A binder for gas vesicle protein F (GvpF) of Haloferax mediterranei faces a surface where charged, polar and oily side chains lie together. It must cover nonpolar groups while finding partners for the polar groups it strips of water.

Target: MSDNLYTYGVIEQEDIELEIDGVAGAERVYTVDYRTLSAVVSDIDTTDPERTDEDVQVHNTVLQHVLEYDGGRTVVPMSFGMAFKNGRTLKGVMRGARRALRSALNDIEGTVELGVKIITSSEGGVSHDAIRADIGDRLSELSINETENDLFSDRLVVNKSYLVARDRRDDFDAAIDTIEEEYGDELTVQYTGPWAPYNFVDIHIGADQQRGR

Starting antibody Fv: VH: EVQLVESGGGLVKPGGSLRLSCAASGFTFSSYAMSWVRQTPEKRLEWVATISSGGSYTYFPDSVQGRFTISRDNAKNSLYLQMNSLRAEDTAVYYCARQTYYDFWSGYRAFDIWGQGTTVTVSS VL: DIVMTQTPLSLSVTPGQPASISCKSSQRLYHNYGENYLYWYLQKPGQSPQLLIYYVSKRFSGVPDRFSGSGSGTDFTLKISRVEAEDVGVYYCMQGTHRPYTFGGGTKVEIK

Structure prediction before any mutation:
């Protein structure tokens, strides 16, 4: 009924149509082209979708699926809630952001983001520095870039995002497995991804366009 | 019941030092990261320091890095801010704040409990 | 440092009328795939700041339904659907994703 489009992210121009769960109960995810770019979208009944934990998860699941679908591709992710009243409005936003979107696609070409959080079972401070150094050296060698997040608990010894080339993913996965084996019950690892590289792109679009609705 | 009470503020000359204290009660102090946030005379809020729940990790903005030290004594439910080499721009009301990150994996970073503040004035 | 810009600097509102406060960040706030560490605080006259909204839109415990937060990317909004006398004070946004954690300059809300 409505022409509204919810946007998940932007890829190199490609025709994609997937019958998967989307934000706000959408059952289809597809692409809208603008020149050499495609926006990954679903139909939606509003331009101001409610932000719920469930739909935040759906948004990320759609992006992850597109990232990996049919051999995978480079995906510039959008923040939750980017909805436009029609395809013409969406294409206008893409036109205004074309240079930034192209630059972001180039910067993250052939990469994924992997998240690593590690909690120790020990509360002693001495071994934490050694564990951090060991794990940091091993994972940084396998990545293109990394970002650190704050450590709010003394048991949380690693809280990082890694930018990893797709052809190094298996090596990175194996490194995580080896770390888990070597440390056993001394560590609990949360390993997440692959994700579109949210922490490695700097895109400011959509907010100004949404105010015009 | 949940309370944070700051003390140790006062008047100090530029280049001087002060030590602020924060007494916590009504919650399990050792389960929370703690922060200091200050409010300038112009009413701007500025984050000053954070310390992890066990005290092993500390974080500061560049404006106070190297001059301020944050510490805690979990046995005494107490948080401290040692301020050295004080400057006029350090004049503010200093709040002790509890920083929520109760879920290790998702991590809140909000300041959900604030003390009433203690005033530091740095003046010749 | 991420600069958080609030507009307007002050509001004078007739009781029962809506109010809207804008907060813009100088760069996209990092998020855990849909999470923005963007918060709103209210400092009532003579009091310490208190948490109102966390994660852009979630109301903290005890916060009335007339408060709502929204936004994404760099542009965030706090709305009060019907301002009451107890809502008077200074409202601050804050980002908690990137050190240093930074606050907006504040928006003073007064009753006409």
């Amino acid at each position: 009924m409505s022409d509204n489009l919810y946007t998940y992210g932007v890829i190199e121009q490609e025709d994609i149509e997937l019958e998967i769960d989307g934000v706000a109960g959408a059952e289809r995810v597809y692409t809208v082209d603008y020149r050499t770019l495609s926006a990954v979208v679903s139909d939606i009944d509003t331009t101001d979708p409610e932000r719920t934990d469930e739909d935040v998860q759906v948004h990320n699941t759609v992006l992850q699926h597109v990232l990996e679908y049919d051999g995978g591709r480079t995906v510039v992710p959008m923040s939750f809630g980017m909805a436009f009243k029609n395809g013409r409005t969406l294409k206008g936003v893409m036109r205004g952001a074309r240079r930034a979107l192209r630059s972001a696609l180039n910067d993250i070409e052939g990469t994924v983001e992997l998240g690593v959080k590690i909690i120790t079972s020990s509360e002693g401070g001495v071994s934490h520095d050694a564990i951090r150094a060991d794990i940091g050296d091993r994972l940084s060698e396998l990545s293109i870039n990394e970002t650190e997040n704050d450590l709010f608990s003394d048991r949380l010894v690693v809280n990082k995002s890694y930018l990893v080339a797709r052809d190094r993913r298996d090596d990175f996965d194996a490194a995580i497995d080896t770390i888990e084996e070597e440390y056993g019950d001394e560590l609990t690892v949360q390993y997440t991804g692959p994700w579109a590289p949210y922490n490695f792109v700097d895109i400011h679009i959509g907010a100004d366009q949404q105010r015009g609705r | 019941e949940v309370q944070l009470v700051e003390s140790g503020g006062g008047l100090v000359k530029p280049g001087g030092s002060l030590r602020l204290s924060c007494a916590a009660s009504g919650f399990t102090f050792s389960s929370y990261a703690m922060s200091w946030v200050r409010q300038t005379p112009e009413k701007r809020l500025e984050w000053v320091a954070t310390i992890s729940s066990g005290g092993s990790y500390t974080y500061f903005p560049d404006s106070v890095q190297g001059r301020f030290t944050i510490s805690r004594d979990n046995a005494k439910n107490s948080l401290y801010l040692q301020m050295n080499s004080l400057r006029a721009e350090d004049t503010a009301v200093y709040y002790c704040a509890r920083q929520t990150y109760y879920d290790f994996w998702s991590g809140y970073r909000a300041f959900d409990i604030w003390g009433q503040g203690t005033t530091v004035t740095v003046s010749s | 440092d991420i600069v958080m810009t609030q507009t307007p600097l002050s509001l004078s509102v007739t009781p029962g009328q809506p109010a809207s406060i804008s907060c813009k960040s100088s760069q996209r706030l990092y998020h855990n795939y849909g999470e923005n560490y963007l918060y709103w605080y209210l400092q009532k006259p003579g009091q310490s700041p208190q948490l109102l909204i966390y994660y852009v839109s979630k109301r903290f415990s005890g916060v009335p339904d007339r408060f709502s937060g929204s936004g994404s990317g760099t542009d965030f909004t706090l709305k009060i659907s019907r301002v009451e006398a107890e809502d008077v004070g200074v409202y601050y946004c804050m980002q908690g994703t990137h050190r240093p954690y930074t606050f907006g300059g504040g928006t003073k809300v007064e009753i006409k």

All structures and outcomes here are computed predictions, not measurements. H: and L: mark the antibody's heavy and light chains, each numbered sequentially, and unprefixed residues are the target's. The parent is the best design so far.

## Step 1: CDR-L1 and CDR-L3

The variant with leucine in place of L:His31, isoleucine of L:Gly34, glutamine of L:Glu35 and histidine of L:Arg99 is predicted to bind about as well as the start. Neither docks convincingly, so contacts explain nothing. The start remains the parent.

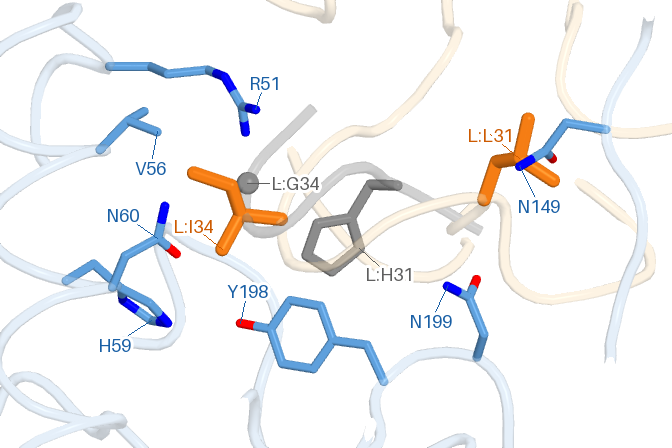
Isoleucine in place of L:Gly34 and leucine of L:His31, with Arg51, Asn60 and Asn149 (old side chains gray, new orange, target blue). These views use one predicted model apiece and draw its polar contacts as dashes; some don't hold up in repeat predictions, and the text doesn't count them.

## Step 2: Both chains

Tryptophan in place of H:Ala33, lysine of H:Gly54, leucine of L:Tyr30 and glutamate of L:Val56 weaken predicted affinity and are dropped. Without a reliable parent pose, the cause is unclear.

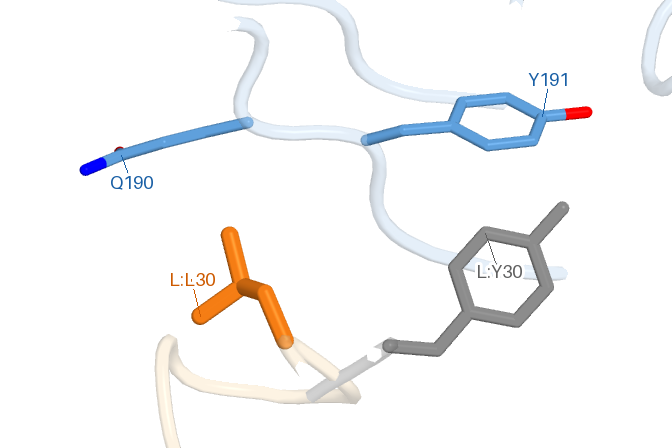
Leucine in place of L:Tyr30, with Gln190 and Tyr191, the old binder overlaid on the new pose.

## Step 3: Four loops

With lysine in place of H:Ser31, aspartate of H:Gly107, asparagine of L:Tyr39 and isoleucine of L:Thr97, predicted affinity rises sharply. A credible pose emerges, in which H:Asp107 rests against Phe152 and the other new residues make no lasting contact. Replacing a flexible glycine may steady CDR-H3, but no mutation is tested alone. All four carry forward.

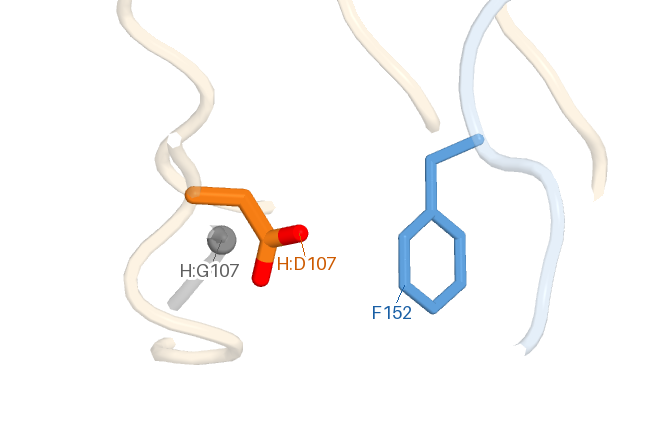
Aspartate in place of H:Gly107, with Phe152.

## Step 4: CDR-H2, CDR-H3 and CDR-L1

Methionine in place of H:Thr50, histidine of H:Gly54, aspartate of H:Phe104, valine of L:Gly34 and aspartate of L:Asn36 together spare predicted affinity. H:Asp104 forms a salt bridge with Arg155, as does L:Asp36 with Arg51. However, the pose shifts and the heavy chain loosens around Phe152, perhaps cancelling those gains. The parent stays.

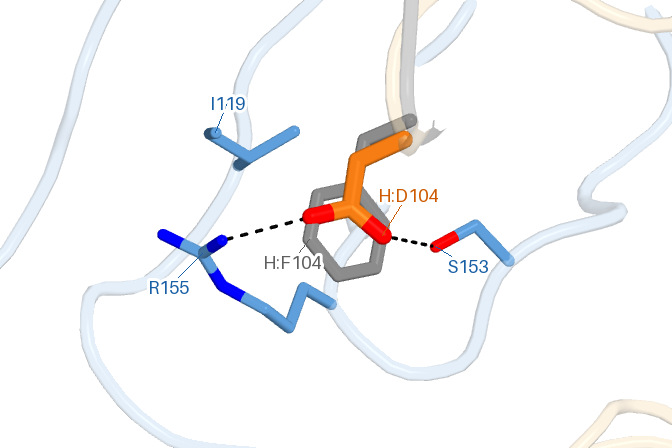
Aspartate in place of H:Phe104, with Ile119, Ser153 and Arg155.

## Step 5: Mainly the heavy chain

The variant with histidine in place of H:Gly55, isoleucine of H:Asp107, methionine of H:Arg109 and phenylalanine of L:His31 is predicted to bind far worse and is discarded. In the parent, the H:Gly55 backbone hydrogen-bonds to Asp154, while H:Asp107 and H:Arg109 lie against Phe152. The variant has no dependable pose, possibly because this cluster is disturbed.

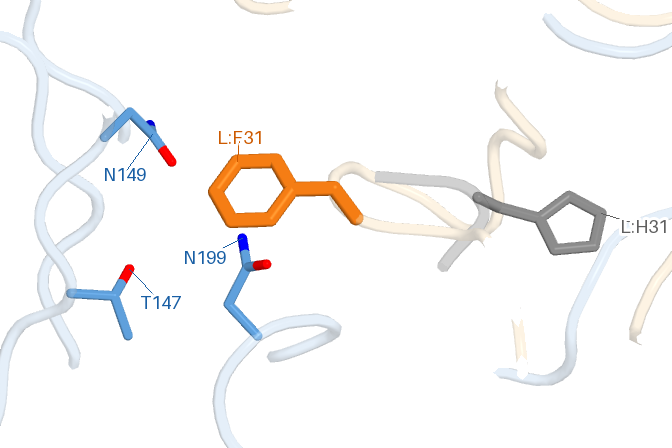
Phenylalanine in place of L:His31, with Thr147, Asn149 and Asn199, the old binder overlaid on the new pose.

## Step 6: CDR-H3 and the light chain

Lysine in place of H:Arg98, histidine of H:Gln99, threonine of H:Tyr101, tryptophan of L:Tyr30 and threonine of L:Ile97 slightly improve predicted affinity. Where L:Tyr30 meets only Tyr198, the broader indole also covers His59, Ser79 and Phe80, which may help. H:His99 preserves contact with Phe152, while H:Thr101 lets go of Ser153. The whole set enters the parent, restoring the original L:Thr97.

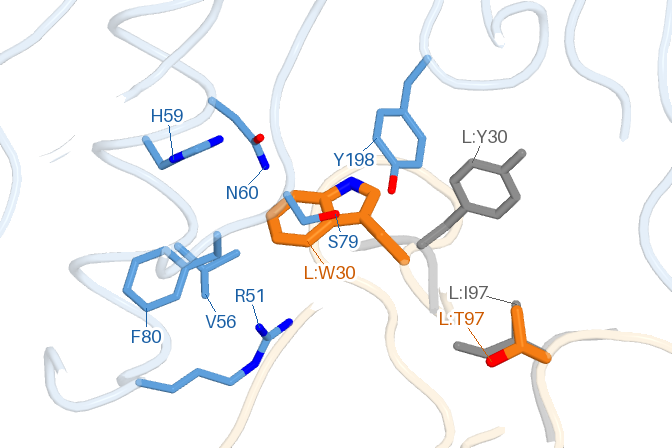
Tryptophan in place of L:Tyr30 and threonine of L:Ile97, with His59, Ser79, Phe80 and Tyr198.

## Step 7: A CDR-L1 pair

With tyrosine in place of L:Trp30 and asparagine of L:Gly34, predicted affinity stays level. The tyrosine hydrogen-bonds to the backbone of Tyr198 and Asn199. The asparagine bonds to Asn60 and takes over the packing against Ser79 and Phe80, so the same patch stays largely covered. Neither is kept.

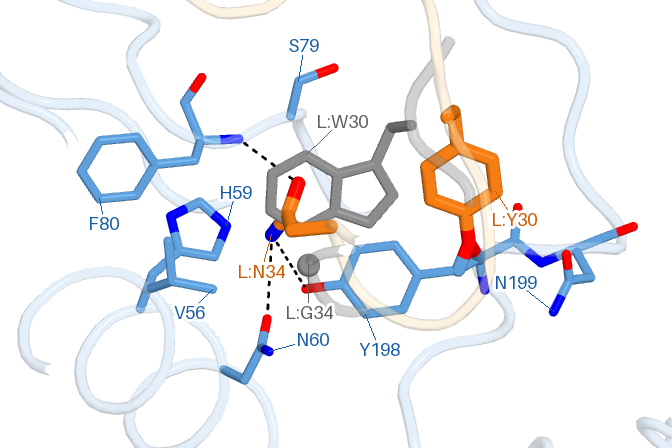
Tyrosine in place of L:Trp30 and asparagine of L:Gly34, with Asn60, Phe80, Tyr198 and Asn199.

## Step 8: Three aromatics

Histidine in place of H:Tyr108, tyrosine of L:Trp30 and alanine of L:Phe60 hardly alter predicted affinity. H:His108 reaches Phe152 as H:Asp107 leaves it, and L:Tyr30 keeps Tyr198 while exchanging the indole's other partners for Val201. These look like even trades, and the parent stands.

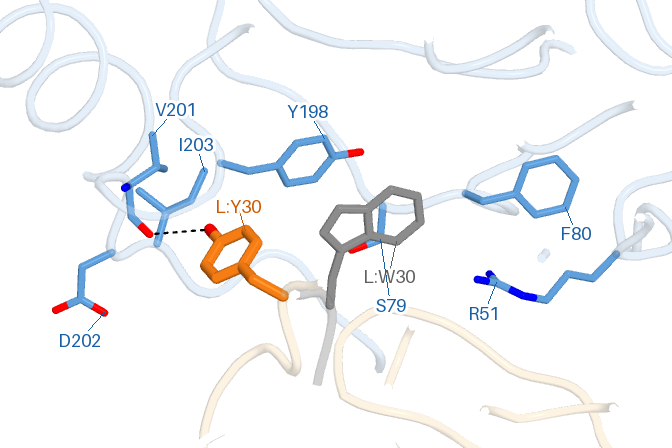
Tyrosine in place of L:Trp30, with Ser79, Phe80, Tyr198 and Val201.

## Step 9: One ring in CDR-L1

The variant with only tyrosine in place of L:Trp30 is predicted to bind about equally. It gives up His59 and Phe80 but adds a hydrogen bond to Tyr198. Tryptophan stays, although it cannot by itself be credited with the gain in step 6.

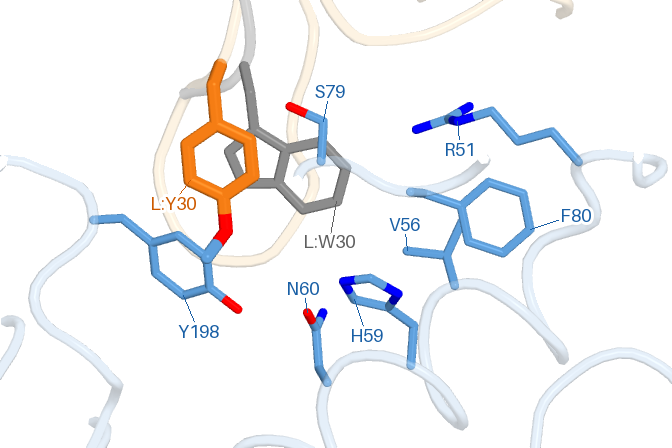
Tyrosine in place of L:Trp30, with His59, Ser79, Phe80 and Tyr198.

## Step 10: Charges and an amide

Lysine in place of H:Ser106, asparagine of L:Gly34 and aspartate of L:Asn36 improve predicted affinity, and all carry forward. L:Asp36 turns a glancing contact with Arg51 into a salt bridge. L:Asn34 keeps glycine's backbone bond to Arg51 and adds hydrogen bonds to His59, Asn60 and the Phe80 backbone. H:Lys106 finds no regular partner. Better polar pairing plausibly explains the gain, though the contributions are not separated.

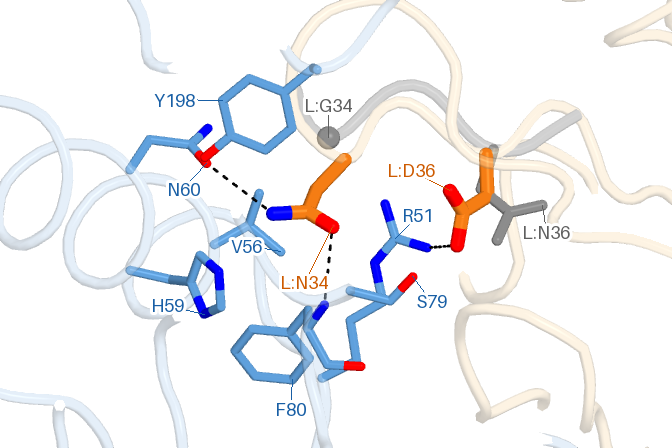
Asparagine in place of L:Gly34 and aspartate of L:Asn36, with Arg51, His59, Asn60 and Phe80.

## Step 11: Two reversions

With arginine in place of H:Lys98 and glycine of L:Asn34, predicted affinity holds level. Neither residue at H:98 engages the target. The amide's hydrogen bonds vanish, while L:Arg28 gains a possibly compensating salt bridge with Asp202. The asparagine thus seems dispensable, but the parent is unchanged.

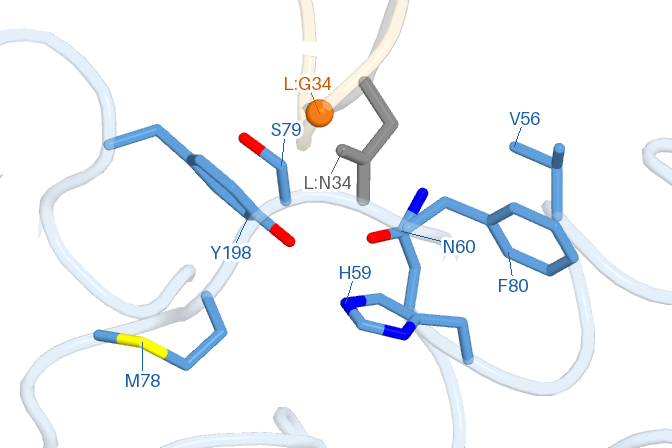
Glycine in place of L:Asn34, with His59, Asn60 and Phe80.

## Step 12: Smaller CDR-L1 side chains

Tyrosine in place of L:Trp30 and serine of L:Asn32 spare predicted affinity. The ring loses Pro77, Met78 and Ser79 but retains Tyr198, and the serine, like the asparagine, only grazes the target. New links from H:Arg109 to Asn149 and L:Arg28 to Asp202 may offset the loss. Neither mutation is adopted.

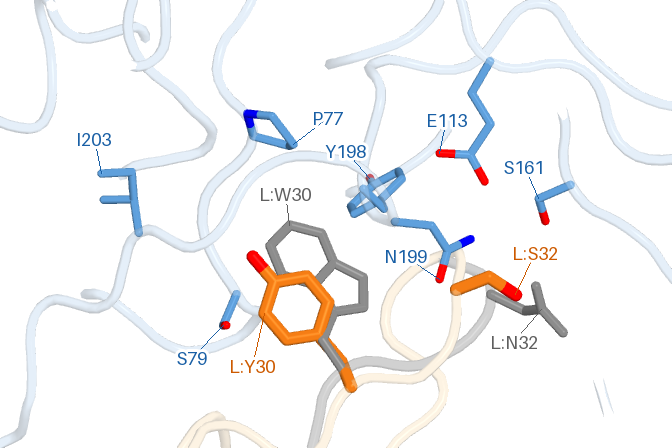
Tyrosine in place of L:Trp30 and serine of L:Asn32, with Pro77, Ser79, Ser161 and Tyr198.

## Step 13: One ring in CDR-H3

The variant with tryptophan in place of H:Phe104 is predicted to bind about as well as the parent. Both rings lie against Ile119 and Arg155, so the extra bulk finds no new partner. Phenylalanine stays.

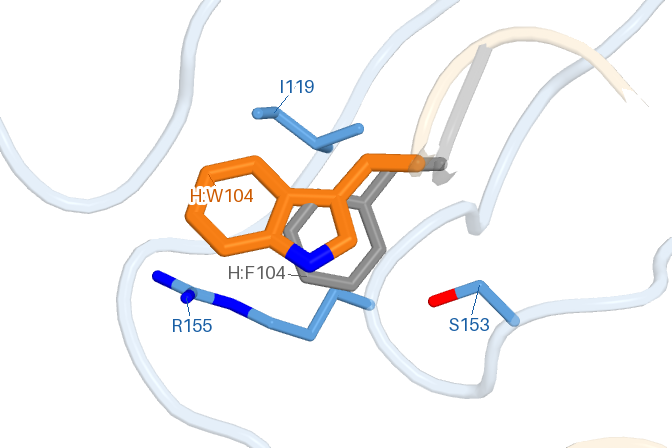
Tryptophan in place of H:Phe104, with Ile119, Ser153 and Arg155.

## Step 14: L:Trp30 revisited

Tyrosine in place of L:Trp30, alone in this parent, weakens predicted affinity and is rejected. It hydrogen-bonds to Asn60 and Tyr198 but abandons Pro77, Met78 and Ser79, while H:Tyr57 and H:Tyr59 also lose packing. The same swap is tolerated in steps 7, 8, 9 and 12, so its cost apparently depends on the surrounding sequence.

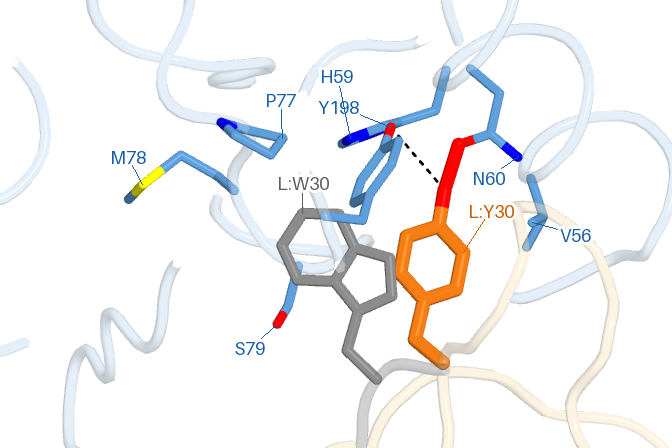
Tyrosine in place of L:Trp30, with Asn60, Pro77, Met78, Ser79 and Tyr198.

## What the predictions favor

The best design comes from step 10. It is predicted to bind far better than the start, with moderate confidence in the modelled interface.

Its sequence: VH: EVQLVESGGGLVKPGGSLRLSCAASGFTFSKYAMSWVRQTPEKRLEWVATISSGGSYTYFPDSVQGRFTISRDNAKNSLYLQMNSLRAEDTAVYYCAKHTTYDFWKDYRAFDIWGQGTTVTVSS VL: DIVMTQTPLSLSVTPGQPASISCKSSQRLWHNYNEDYLNWYLQKPGQSPQLLIYYVSKRFSGVPDRFSGSGSGTDFTLKISRVEAEDVGVYYCMQGTHRPYTFGGGTKVEIK

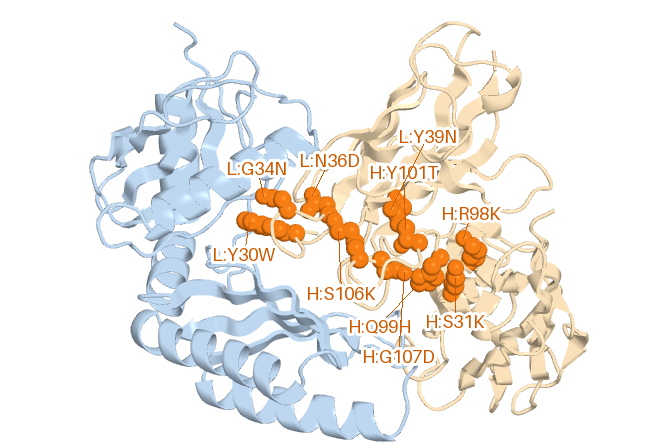
The whole complex, target pale blue and binder pale orange, with side chains changed from the start as orange spheres.

The predictions favor a heavy chain that encloses Phe152 with H:Ala33, H:Thr50, H:Ser52, H:His99, H:Asp107 and H:Arg109. Small serines and glycines in CDR-H2 offer hydrogen bonds to Asp154, while aromatic H:Tyr57 and H:Tyr59 cover Leu151. H:Trp105 and either phenylalanine or tryptophan at H:104 cover Ile119.

In the light chain, they favor an aromatic at L:30 beside Tyr198, with tryptophan the safer choice, and retain L:Tyr33 against Glu113 and Trp195. An acid at L:36 complements Arg51, although that pairing does not guarantee a gain, and L:34 can be asparagine or glycine.

The main thing to avoid appears to be combining a bulkier H:55 with hydrophobic replacements at H:107 and H:109, although these are tested only as a group that also alters L:31. New salt bridges bring no predicted benefit when the packing around Phe152 is loosened along with them.